The starting design was an 84-residue helical minibinder directed at an ABM domain-containing protein from an Alphaproteobacteria bacterium. All structures and binding outcomes described here are computed predictions, and none comes from an assay.

Target sequence: MYQVTITNTFPSDSDCDMFIMVLQQQWPNFINRLPEARMDIFRSEKDQNVMQASWTFQSKEQAAEMQAIADHIILPYRKKLMPKVVRFEGEFVATVSESEN

Starting design: QQHTNFSVEQYRPIAAKLIRFIFDEIADTDDDDAEDIIAAIRAFLDANADDDDDDDDEDDQALAYLRKLVAFLIKQLHKLLKKK

Structure prediction before any mutation:
Amino acid sequence: MYQVTITNTFPSDSDCDMFIMVLQQQWPNFINRLPEARMDIFRSEKDQNVMQASWTFQSKEQAAEMQAIADHIILPYRKKLMPKVVRFEGEFVATVSESEN
Amino acid sequence: QQHTNFSVEQYRPIAAKLIRFIFDEIADTDDDDAEDIIAAIRAFLDANADDDDDDDDEDDQALAYLRKLVAFLIKQLHKLLKKK
């Protein structure tokens, strides 16, 4: 299991709104190429011009495939909206949850 | 702030920005599909020009229209961007 988290800071709240709408419209047509992958969209509670796309993948290879798709369907919108981007990616290590006794 | 629905005041400026992005892409490229995309936008706008003859809740009508318009404009812009 592999995670990619992409945090975008947009010049305005409206630009952030538009980017979220673009993600919701574009990805349903392509996400079936990424078996069992999941994208969750979060908005910053503090700053309405900040959002995060949090991806969970089965593998690092699937994350690379997502990026190749995003380069075609999302990157052109990044060029027009000009967000500041912070990216994290990594392998799953552990889950911490309630004790089951 | 609503995270499941966007308001009319959020959709309206986004629709305007999408229209500008579409025409900027058309101007930057010799795209044979440009005339088809312009015609599709005009047809969409003409088909919805008489939607405000109902005197019910205007905000619900405007929201439904703008949601359809934004989805349609994203689809048209995607066609232009896909050819690059």

The binder lay with its first and third helices against a helical face of the target. Its loop residue Phe6 and first-helix residues Tyr11, Ile14 and Leu18 covered a patch around the target's Met18 and Met21, while its Phe21 reached the target's Met18, Lys80 and Leu81. Salt bridges joined binder Lys17 to target Asp15 and binder Glu25 to target Lys80.

On the binder's third helix, Ile74, Leu77, His78 and Leu81 rested against a surface that included the target's Val22, Ile73, Pro76 and Tyr77. Binder Ala71 and His78 made hydrogen bonds to target Gln25 and Gln26, respectively. Each mutant was built from, and compared with, the best design so far, called the working design.

## Mutant 1: Y11D

Y11D was predicted to be strongly unfavorable for binding the target. The binder's Tyr11 had rested on the target's Met21, and with aspartate there the complex could not be modelled reliably. A short, charged side chain probably makes a poor cover for methionine, since it offers little nonpolar surface and is costly to pull out of water.

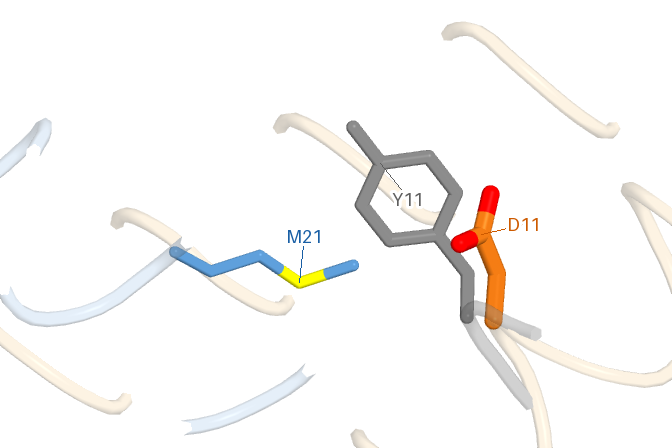
Y11D laid onto the earlier pose beside target Met21, with the old side chain gray, the new one orange and target residues blue. These views use one predicted model apiece and draw its polar contacts as dashes; only those that persist from model to model count as bonds in the text.

## Mutant 2: Q10Y

Variant Q10Y was classed as lowering predicted affinity. The binder's Gln10, in the first helix, had only grazed the target's Asp17, and the mutant's placement was uncertain. A rigid ring may fit less easily beside that carboxylate than a flexible amide, though so light a contact explains little.

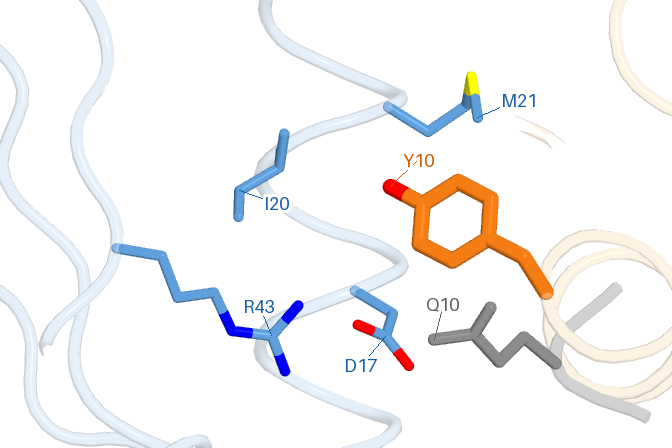
Q10Y with target Asp17, Ile20, Met21 and Arg43.

## Mutant 3: L18Y

In this model, L18Y appeared to leave the binder worse at binding the target. Binder Leu18 had lain against the target's Met18, and no dependable binding geometry emerged with tyrosine. The longer ring and its polar hydroxyl may have been hard to accommodate where leucine had made a simple hydrophobic contact.

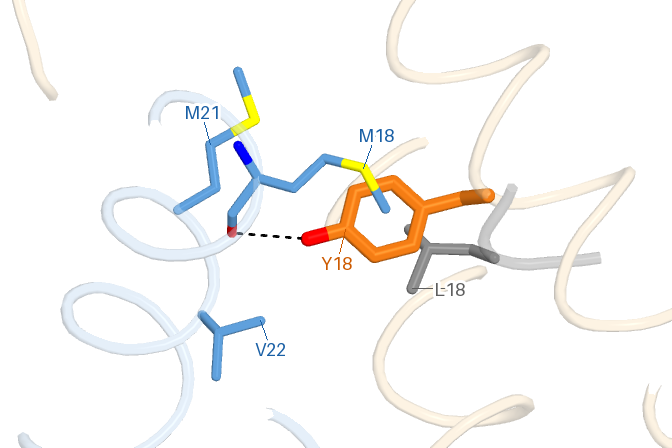
L18Y with target Met18, Met21 and Val22.

## Mutant 4: I14L

The expected effect of I14L on affinity was detrimental. Binder Ile14 had nestled among the target's Asp17, Met18 and Met21, whereas the leucine mutant found no convincing fit. The two side chains are the same size, but leucine branches one carbon farther from the backbone, which suggests that shape mattered here.

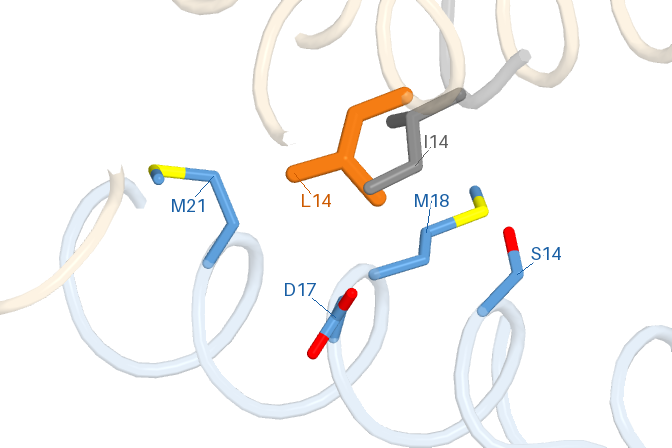
I14L with target Ser14, Asp17, Met18 and Met21.

## Mutant 5: I14S

Introducing I14S brought a steep decline in predicted binding. Serine removed most of the hydrocarbon that binder Ile14 had placed between the target's Met18 and Met21, and the model no longer docked the binder with any certainty. A small polar group probably left the middle of this patch poorly covered.

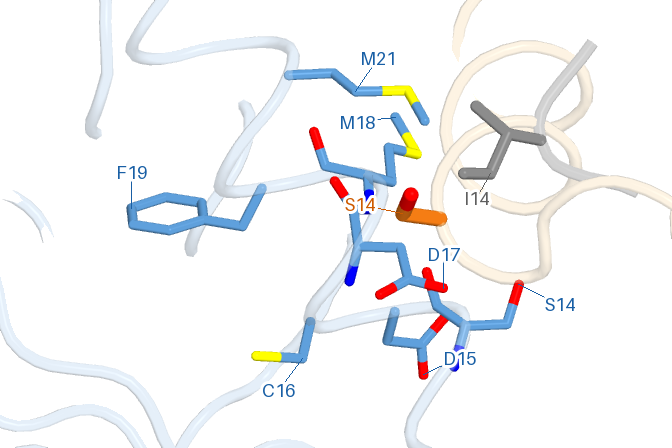
I14S laid onto the earlier pose, with the surrounding target residues including Asp17, Met18 and Met21.

## Mutant 6: K17V+F21Y

K17V+F21Y was computed to be highly unfavorable. The binder's Lys17 had paired with target Asp15 and leaned on target Met18, while its Phe21 had touched the target's Met18, Lys80 and Leu81. Valine cannot form a salt bridge, and tyrosine adds a hydroxyl to a largely nonpolar contact. With no reliable model of the complex and both changes made together, either could have been responsible.

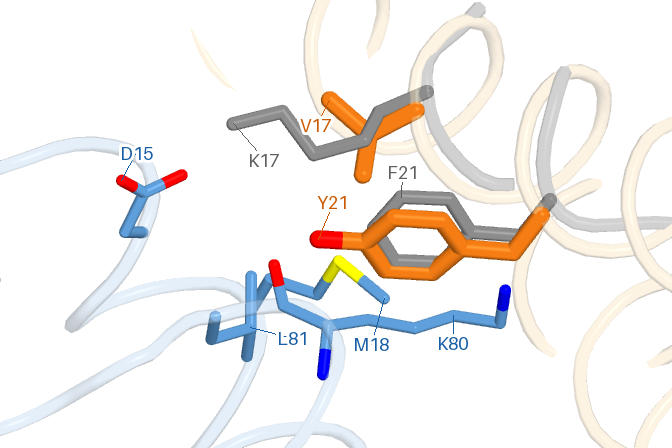
K17V+F21Y laid onto the earlier pose, with target Asp15, Met18, Lys80 and Leu81.

## Mutant 7: F6I

Variant F6I was predicted to be affinity-lowering. From the loop before the first helix, binder Phe6 had spread over the target's Asp17, Ile20 and Met21. The mutant's binding mode was unresolved. Isoleucine is also hydrophobic, so the loss may reflect a need for the breadth and reach of the flat ring.

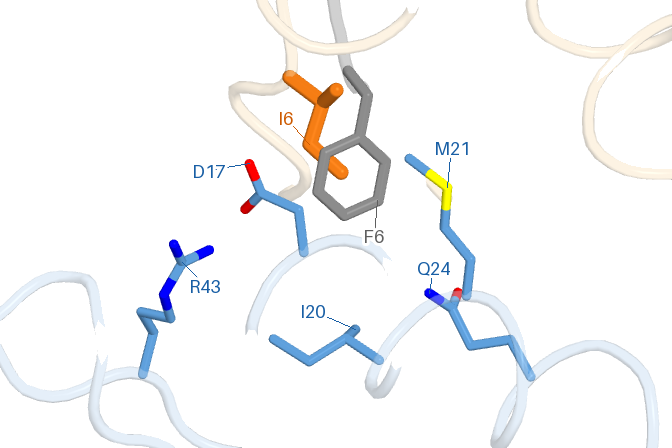
F6I with target Asp17, Ile20, Met21, Gln24 and Arg43.

## Mutant 8: K17L+L77E

K17L+L77E appeared to leave the modelled binder much worse at binding the target. Leucine removed the charge that binder Lys17 had offered to target Asp15, and glutamate added a charge where binder Leu77 had met the target's Tyr77. No trustworthy complex resulted. This was another poor outcome without Lys17, but the pair alone could not separate the two effects.

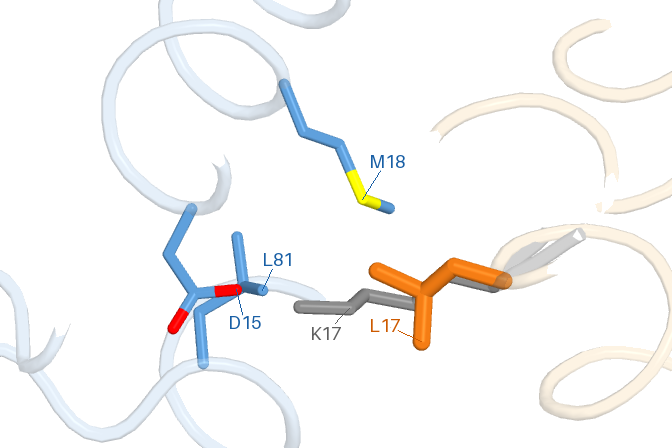
K17L laid onto the earlier pose, with target Asp15, Met18 and Leu81.

## Mutant 9: L81F

The expected effect of L81F on affinity was beneficial. Near the end of the third helix, binder Leu81 had touched the target's Pro76 and Tyr77. Phenylalanine kept those contacts and extended to target Lys80, plausibly because a broad ring can lie along both proline and the hydrocarbon stem of lysine.

Elsewhere, binder Lys17 gained a contact with target Ser14, and binder Ala71 lost its backbone hydrogen bond to target Gln25. The L81F mutant became the working design.

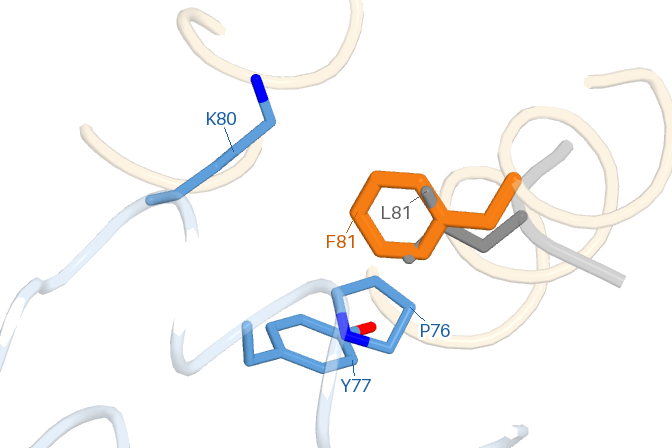
L81F with target Pro76, Tyr77 and Lys80.

## Mutant 10: Q10F

Introducing Q10F produced a large drop in predicted binding. As with tyrosine earlier, a ring replaced the binder glutamine that had brushed the target's Asp17, and the complex became uncertain. Both results suggest that aromatic bulk suits this polar edge poorly, although the original contact does not account for so large a loss.

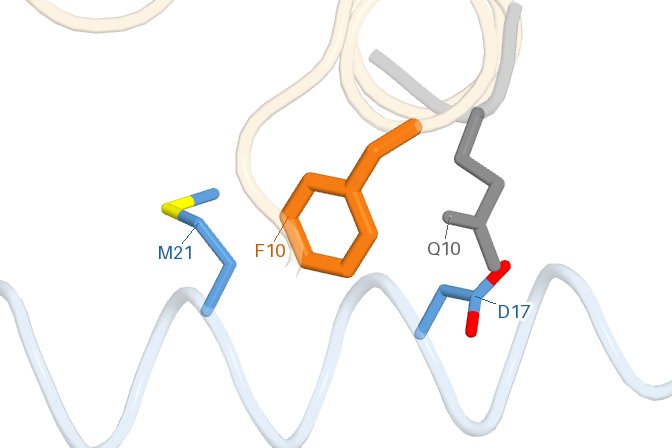
Q10F with target Asp17 and Met21.

## Mutant 11: L77E

L77E had essentially no predicted effect on binding and was not kept. The binder's Glu77 still lay against the target's Tyr77, perhaps through its methylene groups. Contacts from binder Lys17 to target Ser14 and from binder Phe81 to target Lys80 disappeared at no evident cost. This tolerance points toward K17L as the larger problem in K17L+L77E, though that pair was tested before Phe81 was present.

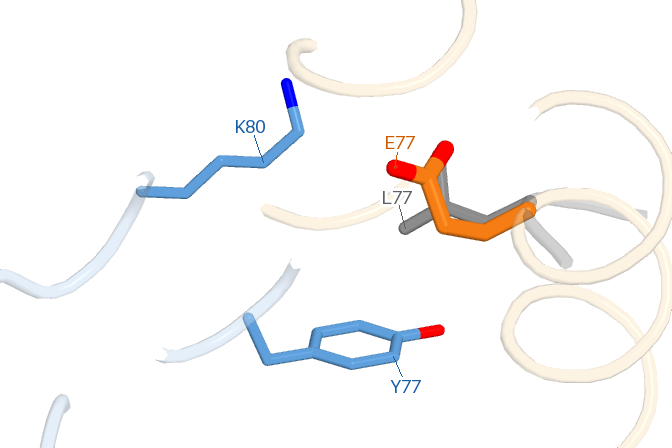
L77E with target Tyr77 and Lys80.

## Mutant 12: Y11I

Variant Y11I was classed as preserving predicted affinity. Isoleucine took over the binder tyrosine's contact with target Met21, binder Val70 also reached that methionine, and binder Lys17 lost touch with target Ser14. Nonpolar surface thus seemed sufficient at position 11, without a ring or hydroxyl. The working design stayed as it was.

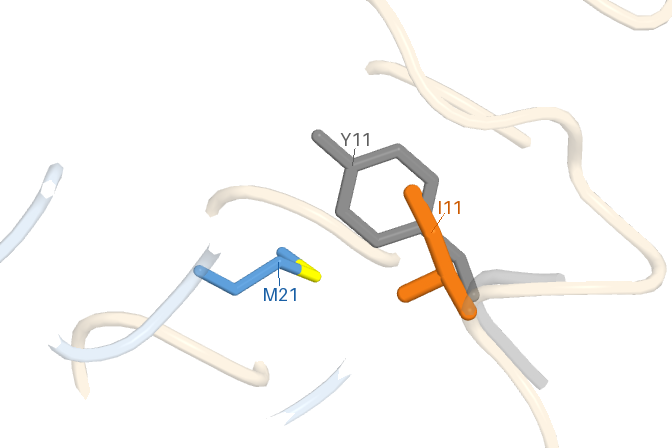
Y11I with target Met21.

## Mutant 13: A71G

In this model, A71G appeared to leave the binder no better or worse at binding the target, and it was set aside. In the working design, binder Ala71 only skimmed the target's Gln25, and glycine did the same. Binder Lys17 again parted from target Ser14. The alanine methyl group apparently contributed little.

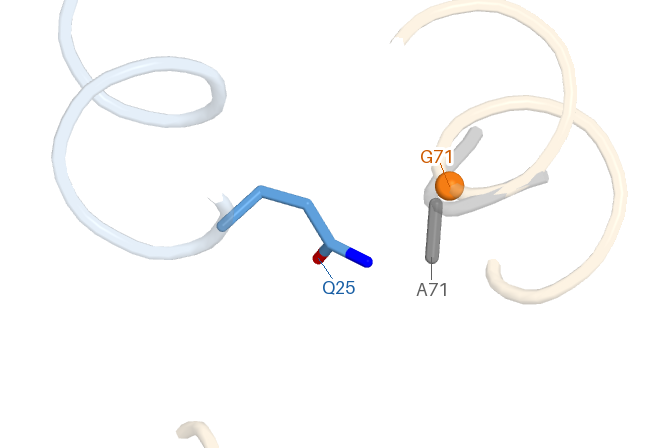
A71G with target Gln25.

## Mutant 14: Y11S

The predicted effect of Y11S on affinity was detrimental. Where the binder's Tyr11 had sat firmly on the target's Met21, serine scarcely reached it. Taken with the aspartate and isoleucine mutants, this suggests that the position needs a hydrophobic side chain long enough to cover the methionine.

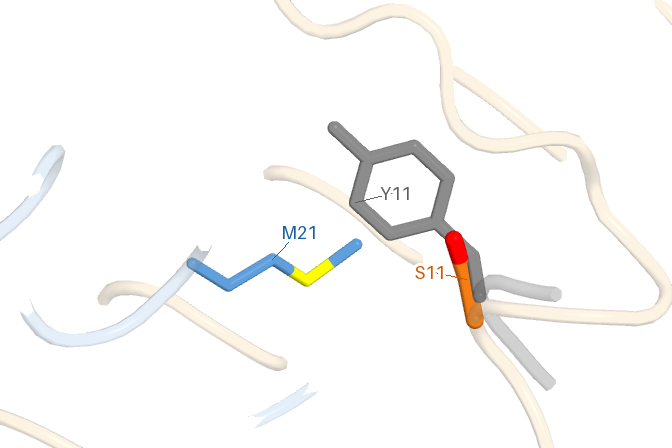
Y11S with target Met21.

## Mutant 15: F81Q

Introducing F81Q led to a decline in computed binding. The binder's Gln81 still met the target's Pro76 but lost the contacts that phenylalanine had made with target Tyr77 and Lys80. A new contact between binder Val70 and target Met21 did not compensate. The ordering of phenylalanine, leucine and glutamine was consistent with a site that rewards broad nonpolar coverage.

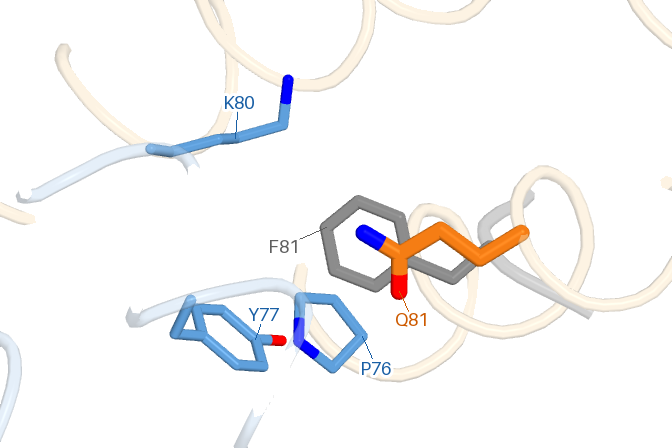
F81Q with target Pro76, Tyr77 and Lys80.

## Mutant 16: I14V

I14V was predicted to be strongly favorable. The binder's Val14 touched the target's Asp17, Met18 and Met21, just as isoleucine had. Binder Val70 gained a contact with target Met21, and binder Lys17 lost one with target Ser14, but the same shifts had accompanied the neutral Y11I, so the contacts do not explain the gain.

Valine keeps isoleucine's branch next to the backbone and is one carbon smaller, which may have let the helix seat more comfortably. That reading fits the losses with leucine, whose bulk lies farther out, and with serine, which is small and polar. I14V joined L81F in the working design.

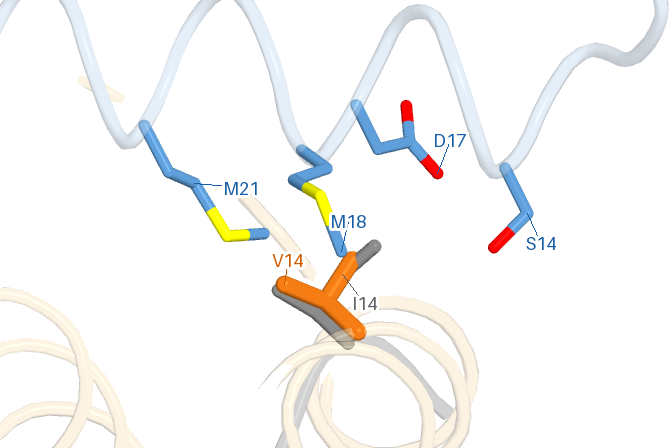
I14V with target Ser14, Asp17, Met18 and Met21.

## Mutant 17: Y11L+A40S

Variant Y11L+A40S was predicted to be affinity-enhancing. Binder Leu11 maintained the contact with target Met21, while position 40, in the second helix, had no persistent contact with the target as either alanine or serine. Near the binder's N-terminus, Gln2 settled against target Gln25, and His3 lay on target Met21 and hydrogen-bonded to Gln25. Contacts from binder Val70 to target Met21 and from binder Ile74 to target Gln26 were lost.

The smaller leucine may have made room for the N-terminal loop, but neither substitution was tested alone, so the credit cannot be assigned. Both were carried into the working design.

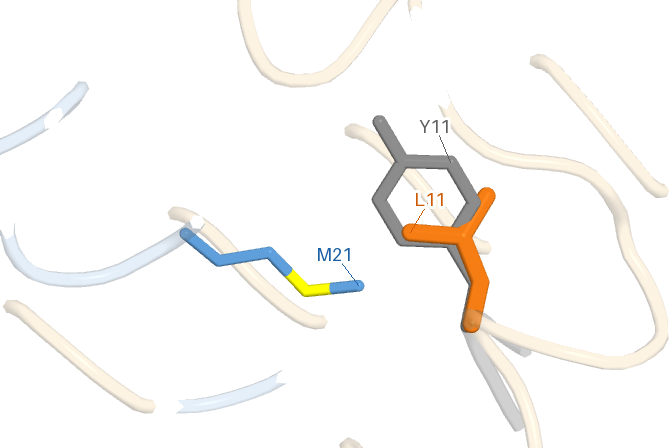
Y11L with target Met21.

## Mutant 18: D36A+N48I

In the model, D36A+N48I left the binder worse at binding the target. Both positions lay in the binder's second helix, and neither engaged the target consistently before or after, so contacts offer no explanation. Replacing polar residues with nonpolar ones may have affected the binder's own fold.

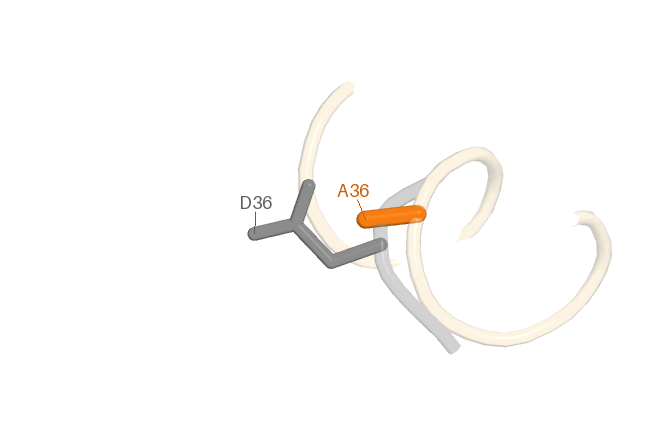
D36A, with no target residue close enough to be drawn.

## Mutant 19: F6R

The expected effect of F6R on affinity was severely detrimental. The binder's Arg6 kept the contact with target Met21 but lost those that phenylalanine had made with target Asp17 and Ile20, and it formed no salt bridge with the aspartate. The binder's Gln2 and His3 also lost their hold on the target. Together with F6I, this suggests that the ring at position 6 anchors the loop.

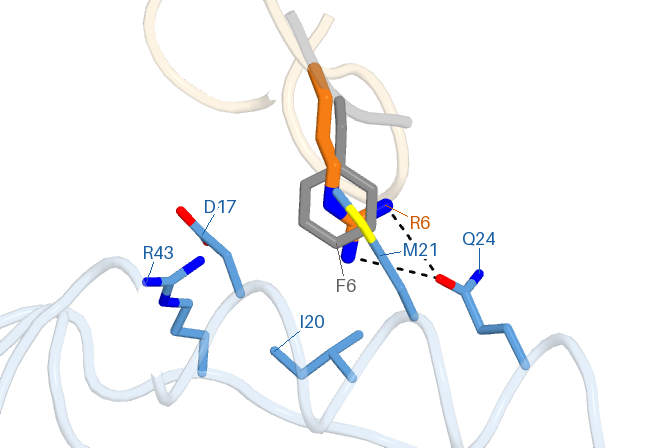
F6R with target Asp17, Ile20, Met21, Gln24 and Arg43.

## The final design and what the target favors

The best design overall was mutant 17, which carried Y11L+I14V+A40S+L81F. It was predicted to bind far better than the starting design, and its interface was modelled with confidence.

Final design: QQHTNFSVEQLRPVAAKLIRFIFDEIADTDDDDAEDIIASIRAFLDANADDDDDDDDEDDQALAYLRKLVAFLIKQLHKLFKKK

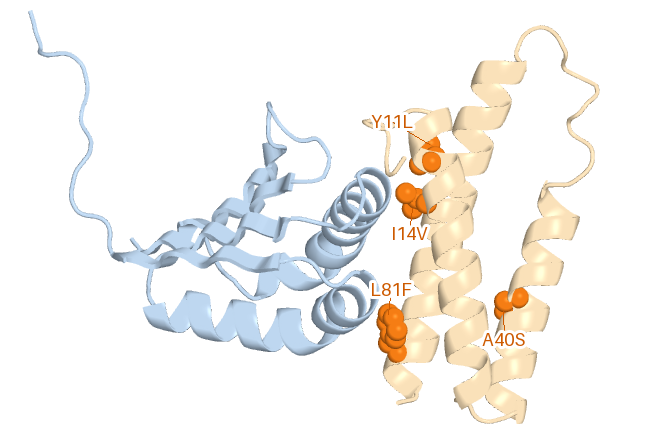
The whole final complex, with the target pale blue, the binder pale orange and the side chains that differ from the start shown as orange spheres.

The predictions favored well-fitted hydrophobic cover for the target's Met18 and Met21. On the binder, that meant phenylalanine at position 6, a sizeable nonpolar residue such as leucine at 11, compact valine at 14, and leucine over tyrosine at 18. At the other end of the site, they favored phenylalanine at binder position 81, spanning the target's Pro76, Tyr77 and Lys80. Binder Phe21 and Ile74 each touched both of the target's contacted helical stretches, though neither was varied alone.

Polar contacts framed this core. Binder Lys17 and Glu25 paired with target Asp15 and Lys80, and binder His3, Asn5 and His78 hydrogen-bonded to target Gln25, Gln24 and Gln26, respectively. Keeping Lys17 appeared prudent, since both double mutants lacking it had much weaker predicted binding. Binder positions 71 and 77 tolerated the changes made there singly.

The predictions argued against small polar residues at binder positions 11 and 14, leucine at 14, aromatic rings at 10, glutamine at 81, and isoleucine or arginine at 6. Above all, they favored matching each side chain's shape to its site, with a broad ring beside the target's Pro76 and Tyr77 and a small branched residue between its Met18 and Met21.